# Side chains at a modelled minibinder interface

The target was a transglutaminase-like cysteine peptidase from Hyphomicrobiales: MQKLVALFAIALIAAGCSQSTTPGSSMTTVGYAFAPPAANTFCARQPGLCSTAGKTAVMALTDERMNDLKQVNASVNRRISQRNDAVTASGSDNWRLPTTVGDCEDIAILKKSELRKRGWPASTLLLTVAHYRGAGHTVLTVRTDKGDLILDNLTGSVRNWKSTPYRYFARQSQFETGRWSRIGV

The starting design was a 70-residue minibinder: QDDDGDLVEVELDVEGRTFIFVLNVNEEDPDKGLLFGRPNDPKEPPPELQQKAKAAAREYHRKFMERRRQ

In silico complex, binder last:
């Protein structure tokens, strides 16, 4: 008996239509989540930066666009680190407790602002909240045709979300400004 | 601290719907102790129910912190 059917299914896998290169390289959203309280205040004051409006689901990740991500991540991390390196004059311990979630959000928001100035669509730049080492942590998720990449104040590396050590809770809903979505495993 | 689970996941029933909240039990700041929340059902709750669910989570966090001090 011939195996003709199986042969056809294959040959043409035609590489035509894949937006993601591997399973799990993009986050899956699985329902409604509450916006973090700080996000609501931010969106009321800065509606333009809060926006996730637009029609672009993923950005084509060219070498130039990957360089945008690397440069913005490194530049913003350096600037905020310089501000946070201020030494107290009182002689207190140089060690600082981890910054609050608001500080992480400010860093992620600044990266979003810088990428918007470089022509990245708002719909591809999604504020994201997660757990790391006993605390909440905020990063910027960047949706690309090579997967969802994370800009993170804790590293200069731009990593796929699955290669990060975080347990993700929620992110801004793509296309729906002000709404948040639960992130699936 | 470390990865030993400073976060508490709690299920709350509010007006017949189940909500899941993640609370930081080492955080005493009321604005920072409620990290994440969602309905169990993927549908968005009405605004009034959203407010009631968040209030219930904050009250749970407050009571949890009080009992830890005892």
């Amino acid at each position: 008996m011939q195996k003709l059917v199986a042969l056809f299914a294959i040959a043409l896998i035609a590489a035509g239509c894949s937006q993601s290169t591997t399973p799990g390289s993009s986050m899956t959203t699985v329902g409604y989540a509450f916006a973090p309280p700080a996000a609501n205040t931010f969106c009321a004051r800065q509606p333009g930066l809060c926006s996730t409006a637009g029609k672009t689901a993923v950005m084509a990740l060219t070498d130039e666009r990957m360089n945008d991500l690397k440069q913005v991540n490194a530049s913003v991390n350096r600037r905020i680190s310089q501000r946070n390196d201020a030494v107290t004059a009182s002689g207190s311990d140089n060690w600082r407790l981890p910054t609050t979630v608001g500080d992480c959000e400010d860093i992620a928001i600044l990266k979003k602002s810088e990428l918007r100035k470089r022509g990245w669509p708002a719909s591809t730049l999604l504020l994201t909240v997660a757990h790391y080492r006993g605390a909440g942590h905020t990063v910027l998720t960047v949706r690309t045709d090579k997967g969802d990449l994370i800009l993170d104040n804790l590293t200069g590396s731009v990593r796929n979300w699955k290669s990060t050590p975080y347990r993700y809770f929620a992110r801004q809903s793509q296309f729906e400004t002000g709404r948040w979505s639960r992130i699936g495993v | 601290q470390d990865d030993d689970g400073d976060l508490v996941e709690v299920e709350l029933d509010v007006e017949g719907r189940t909500f899941i909240f993640v609370l930081n039990v080492n955080e005493e700041d009321p604005d920072k102790g409620l990290l994440f929340g969602r309905p169990n059902d993927p549908k968005e709750p009405p605004p009034e129910l959203q407010q009631k669910a968040k209030a219930a989570a904050r009250e749970y966090h407050r009571k949890f912190m009080e009992r830890r001090r005892q």

The site combined a target loop bearing the aromatic Y32 and F34 with strands carrying H131, F169, A170 and the positively charged R167 and R182. The binder's third strand ran along the loop, making a backbone hydrogen bond with target F34, while its helix covered the aromatic rings.

All structures and binding outcomes here were predicted by computation, and none was measured. Each variant was compared with its parent, the best design up to that point.

## 1. E9->Q/R38->L/E44->A

Binder E9, on the first strand, formed a salt bridge with target R167. R38, on the third, lay against target A33 and R182, and the loop residue E44 touched target Y32 and paired with R179.

Predicted binding was greatly reduced, and no reliable pose emerged. Removing acids that faced arginines was a plausible cause, but their effect could not be separated from that of R38->L.

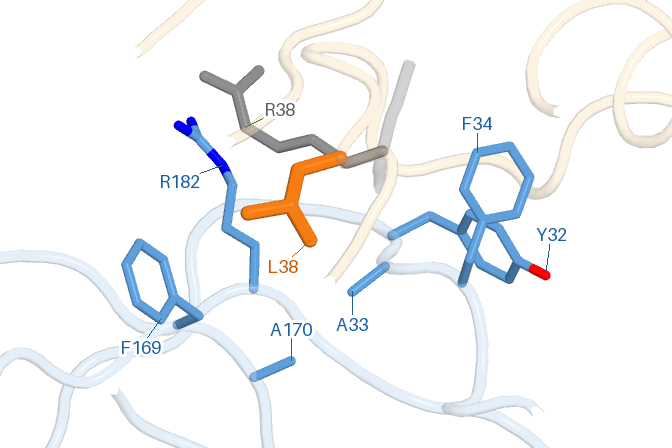
R38->L near target A33, F169 and R182, with the old side chain gray, the new one orange and target residues blue. Each close-up shows one of several predicted models, with close polar atoms joined by dashes; the discussion ignores those that don't recur across predictions.

## 2. Q1->V/K32->R/P45->A

Of these binder loop residues, only P45 made steady contact, resting on target Y32.

The substitutions were predicted to destabilize the complex. Binder V1, R32 and A45 had no lasting partners, although D4 reached target H131. Proline rings fit well against aromatic faces and stiffen loops, so losing P45 may have been the cost.

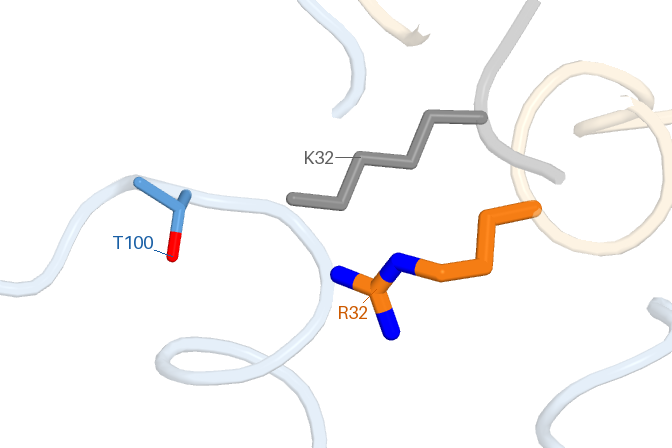
K32->R, shown with target T100.

## 3. K32->A/R38->E

Binder K32 had no regular partner, whereas R38 touched target A33 and sat close to the like-charged R182.

Predicted binding fell sharply, leaving no dependable pose to inspect. An acid facing an arginine can look attractive on paper, but simple charge matching did not account for this result.

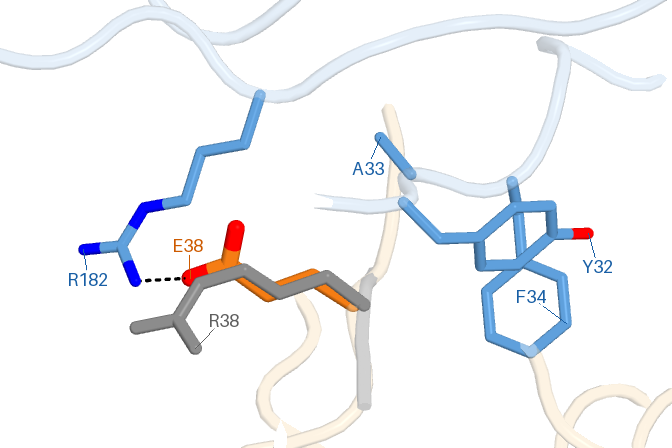
R38->E beside target Y32, A33, F34 and R182.

## 4. E44->Q/K54->F

Binder E44 lay on target Y32 and formed a salt bridge with R179. K54, in the binder's helix, leaned on target F34.

This pair reduced predicted binding. Q44 kept target Y32 and hydrogen-bonded to R179, and F54 touched target F34 and P37. Binder P39 and P45 gained contact with target F34, but P42 lost its backbone hydrogen bond to target Y32. The added packing perhaps failed to repay the loss of that bond and the salt bridge.

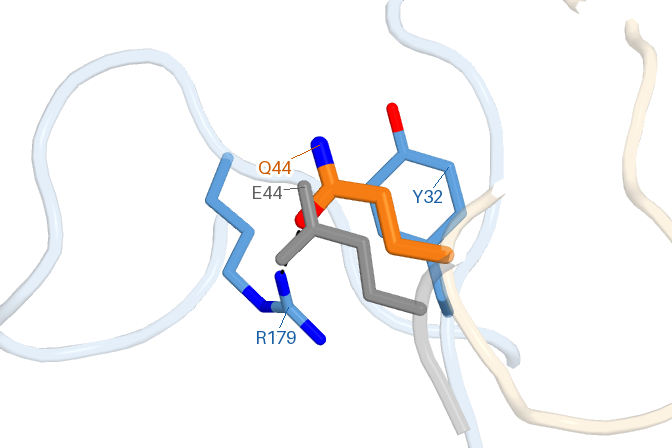
E44->Q with target Y32 and R179.

## 5. E9->D/K43->T

Binder E9 paired with target R167, while the loop residue K43 only grazed target Y32.

The complex was predicted to be less stable. T43 remained marginal, and D9 now hardly reached target R167. Aspartate keeps the charge but is one methylene shorter, so reach probably mattered in this pose.

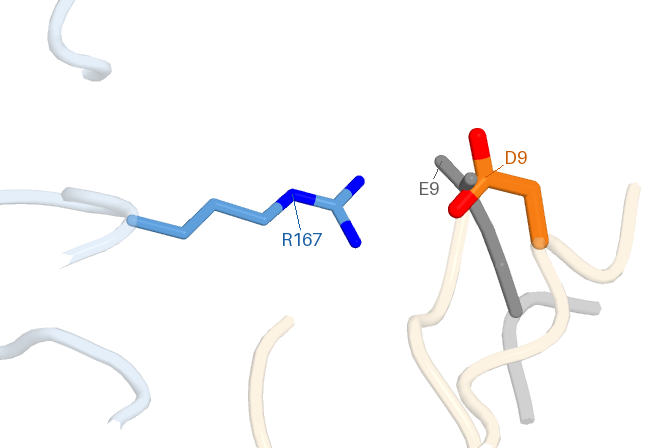
E9->D with target R167.

## 6. L7->I/G37->L/K54->Y

Binder L7, on the first strand, touched target H131. G37, on the third, made the backbone hydrogen bond to target F34, and K54 rested against the same residue.

These substitutions were predicted to stabilize the complex, and the variant became the parent. In a shifted pose, I7 still met target H131, and L37 added packing on target F34 while keeping the backbone bond. Y54 also covered F34 and hydrogen-bonded to target N40 and the backbone of A35. Enclosing the phenyl ring while satisfying nearby polar groups likely helped, though no substitution could be credited individually.

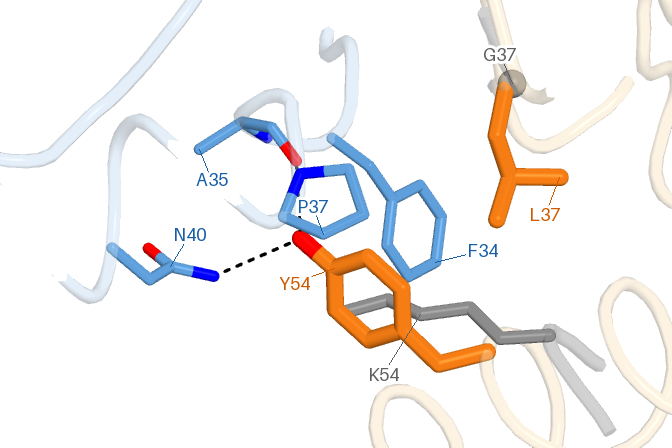
K54->Y and G37->L with target F34, A35, P37 and N40.

## 7. L34->K/A53->F

Binder L34, in a loop, brushed target P37, and A53, in the helix, sat against target F34.

Predicted binding was much reduced. K34 found no steady partner. F53 still touched target F34, but the pose moved, separating binder F19, V22 and F36 from target F34, F169 and A170, respectively. A large ring in an alanine's space may have displaced the binder, and the new charge may also have contributed.

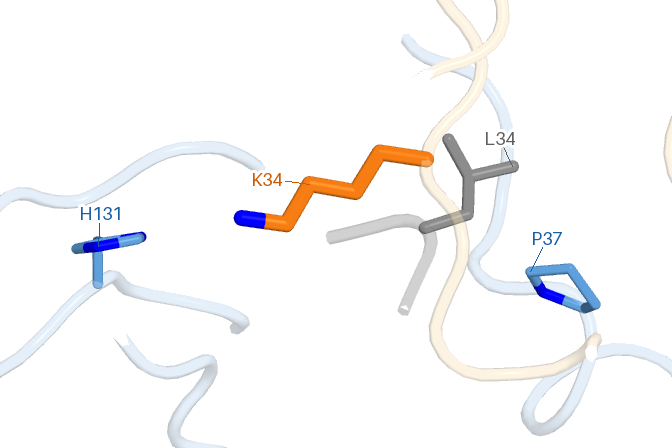
L34->K with target P37 and H131.

## 8. I7->R/F19->R

Binder I7 rested on target H131, and F19, on the second strand, on target F34.

The arginines were predicted to destabilize the complex severely. Neither held a contact, the binder shifted, and its L37 lost the backbone bond to target F34. Long, charged side chains seemed poor replacements for hydrophobic packing, particularly near a target surface already bearing arginines.

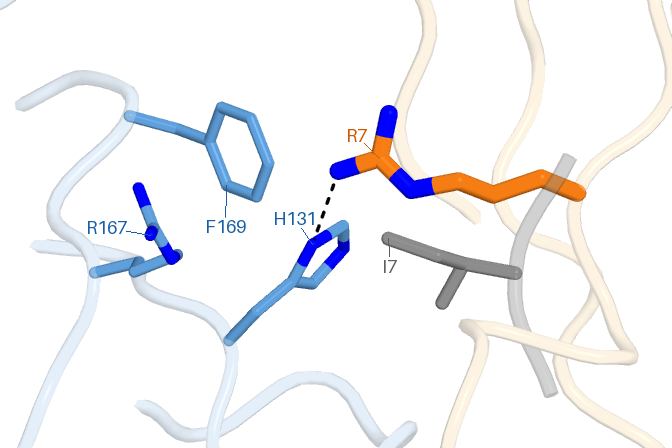
I7->R with target H131, R167 and F169.

## 9. L37->G/R38->Q/Y54->K

Binder L37 and Y54 both covered target F34, with Y54 also bonding to target A35 and N40. R38 lay against target R182.

A large drop in predicted binding followed. Q38 replaced the like-charge contact with a hydrogen bond to target R182. However, G37 kept only its backbone bond, K54 lacked the tyrosine's hydrogen bonds, and binder P39, P45 and A53 left target F34. Undoing the enclosure of that ring was the likeliest explanation.

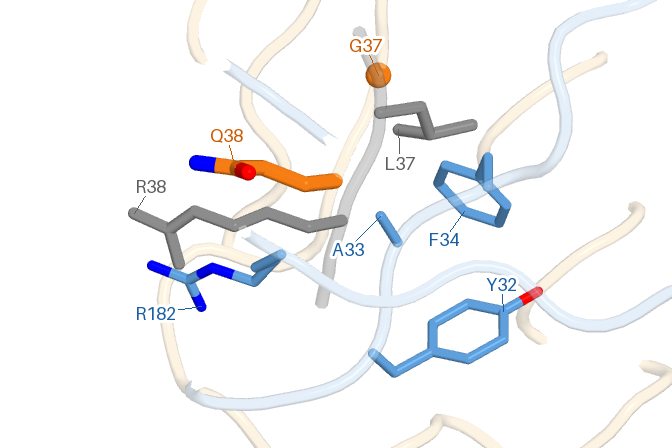
R38->Q and L37->G with target Y32, A33, F34 and R182.

## 10. D2->S/L34->M

Both positions lay in binder loops, where D2 had no steady contact and L34 just skimmed target P37.

Predicted binding improved, and this variant became the parent. S2 stayed free, while M34 settled against target V129 and F169. The pose shifted so that binder L35 took over from L37 in bonding to the backbone of target F34. Flexible, nonpolar methionine may have suited the hydrophobic patch, although removing the acid could also have helped.

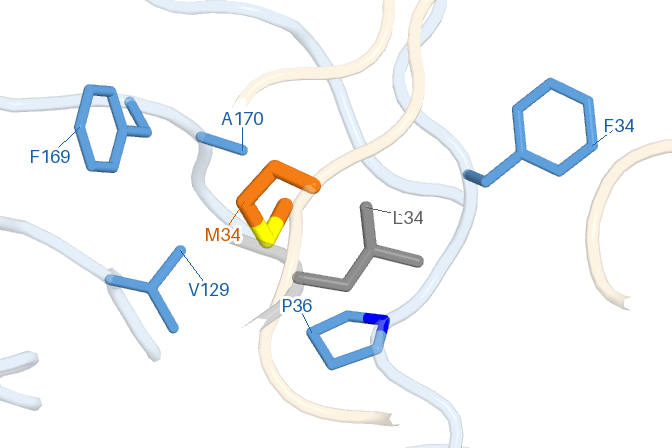
L34->M with target F34, V129 and F169, the old binder laid onto the new pose.

## 11. M34->F/P39->Y

Binder M34 contacted target V129 and F169, and P39, on the third strand, lightly touched target V30.

The predicted complex was strongly destabilized. The new phenylalanine met target P37 instead, and Y39 only grazed target Y32 and F34. As the pose moved, binder L35 and L37 lost their backbone bonds to the target loop. The bulky rings may have been incompatible with that strand pairing.

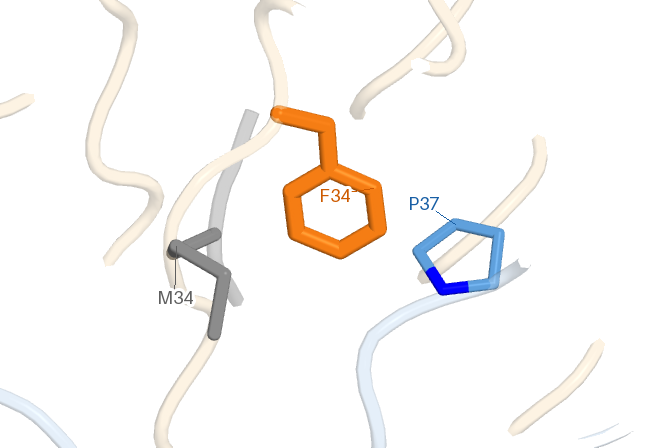
M34->F with target P37, the old binder laid onto the new pose.

## 12. K32->A/P42->N

Neither binder loop residue had a steady target contact in this parent.

The pair improved predicted binding and was carried forward. A32 remained unengaged, whereas N42 made a backbone hydrogen bond with target Y32 and also bonded to R182. The pose shifted again: binder L37 regained its backbone bond to target F34, M34 traded target F169 for P37, and N24 lost a bond to target G134. Polar anchoring by asparagine was a plausible reason, though it was not tested alone.

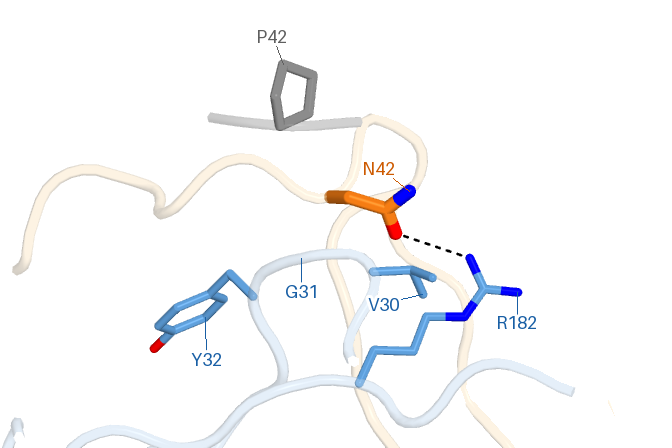
P42->N with target V30, G31, Y32 and R182, the old binder laid onto the new pose.

## 13. N24->T/R38->F

Binder N24, on the second strand, now had no regular partner, and R38 lay against target R182.

Predicted binding dropped steeply. T24 touched target H131, and F38 met target A33, F169 and R182, but the binder moved and its D31 and M34 left target P37. The new contacts may have come at the expense of the overall fit, and this variant alone could not show which substitution was responsible.

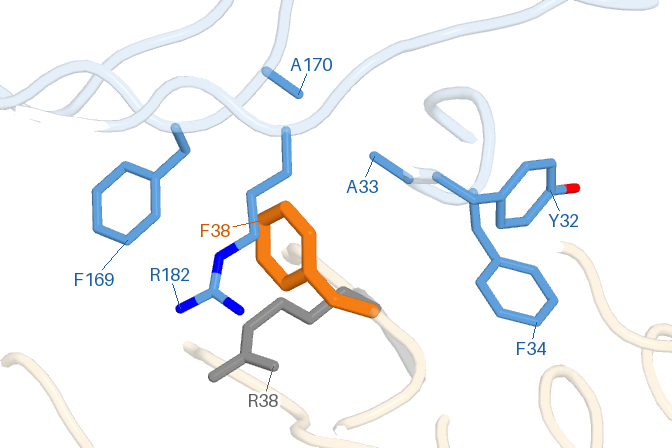
R38->F with target A33, F169 and R182.

## 14. N24->T/R38->F/P47->E

The same pair was joined by a substitution at binder P47, in the helix. Of the original residues, only R38 steadily touched the target, at R182.

Again the complex was predicted to be far less stable. T24 and F38 made the same contacts as in variant 13, and target P37 again lost binder D31 and M34. E47 stayed clear of the target and offered no evident rescue.

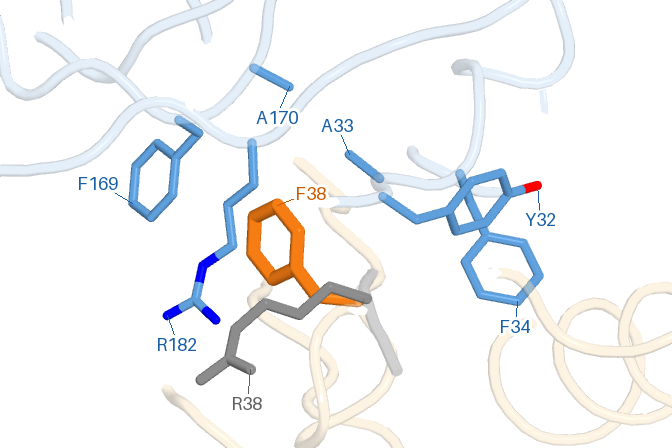
R38->F among target A33, F169, A170 and R182.

## 15. D31->Y/P39->L/P45->V

The binder's loop residue D31 touched target P37, while P39 and P45 each lay against target Y32 and F34.

These changes greatly reduced predicted binding, and the binder could not be placed reliably. The prolines may have supplied a shape and rigidity that other nonpolar residues lacked, but D31->Y could equally have been at fault.

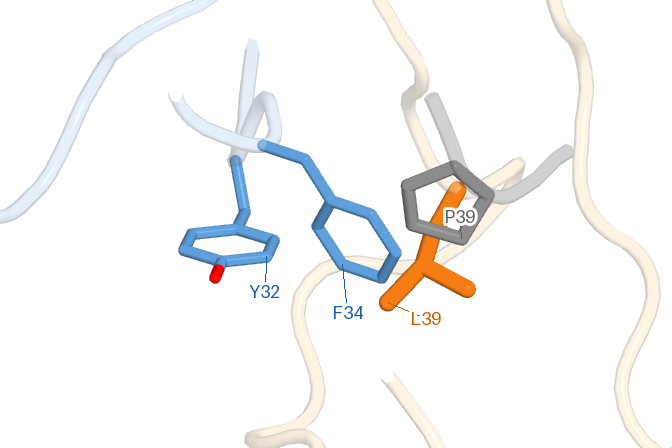
P39->L with target Y32 and F34.

## 16. N26->F/R58->Y

Binder N26, in a loop, had no steady partner, and R58, in the helix, scarcely reached target P37.

The prediction was a large destabilization. Neither new ring engaged the target, yet the pose shifted and binder L37 lost its backbone bond to target F34. Contacts at the substituted positions did not explain why.

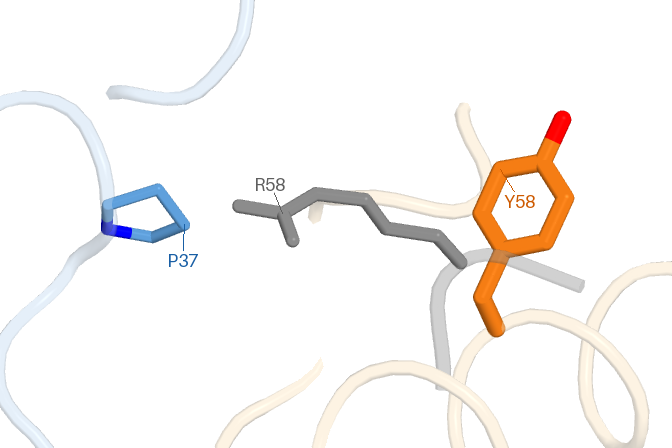
R58->Y with target P37.

## 17. R38->F/P47->E

Binder R38 rested against the like-charged target R182, and P47 had no lasting contact.

Predicted binding was essentially unchanged, so the parent was kept. F38 still lay against target R182, and E47 remained free. Relieving the apparent repulsion thus brought no clear benefit. This variant differed from variant 14 only in retaining N24, which identified N24->T as the damaging substitution in that combination.

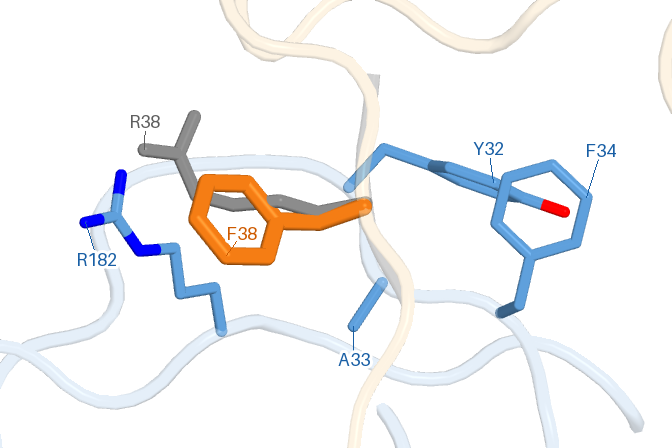
R38->F with target Y32, A33, F34 and R182.

## The final design and what the target favored

Variant 12 was the best design, with a confidently modelled interface and predicted binding far better than at the start. It carried D2->S/L7->I/K32->A/L34->M/G37->L/P42->N/K54->Y.

Its sequence was: QSDDGDIVEVELDVEGRTFIFVLNVNEEDPDAGMLFLRPNDNKEPPPELQQKAYAAAREYHRKFMERRRQ

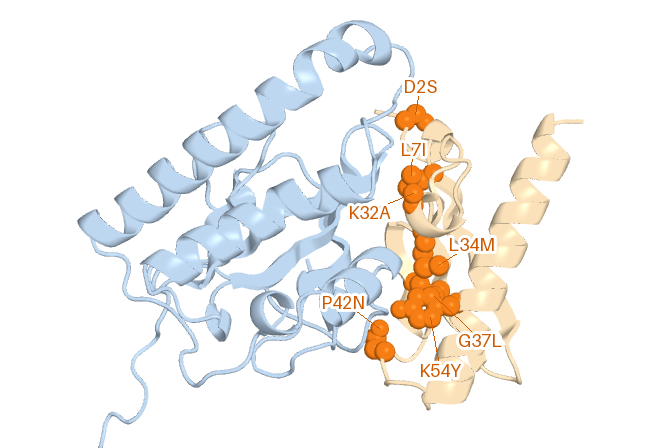
The final complex, with the target pale blue, the binder pale orange and side chains that differ from the start as orange spheres.

The predictions favored a binder that paired its backbone with the target's Y32 to F34 segment and surrounded those rings with nonpolar side chains. Binder F19, L37, A53 and Y54 gathered around target F34, with Y54 adding hydrogen bonds, while P39 and P45 spanned both rings. Hydrophobic binder I7, L35 and F36 covered the target's strands, and flexible M34 met target P37. At the polar edge, the favored design offered N42 to target R182 and the acidic E44 to target R179. Binder position 38 tolerated arginine or phenylalanine.

The predictions argued against threonine at binder position 24. With less certainty, because the substitutions came in groups, they also disfavored positive charges at 7, 19 and 34, aromatic bulk at 34, 39 and 53, an acid at 38, replacing P39 or P45, and shortening or neutralizing acids engaged in salt bridges.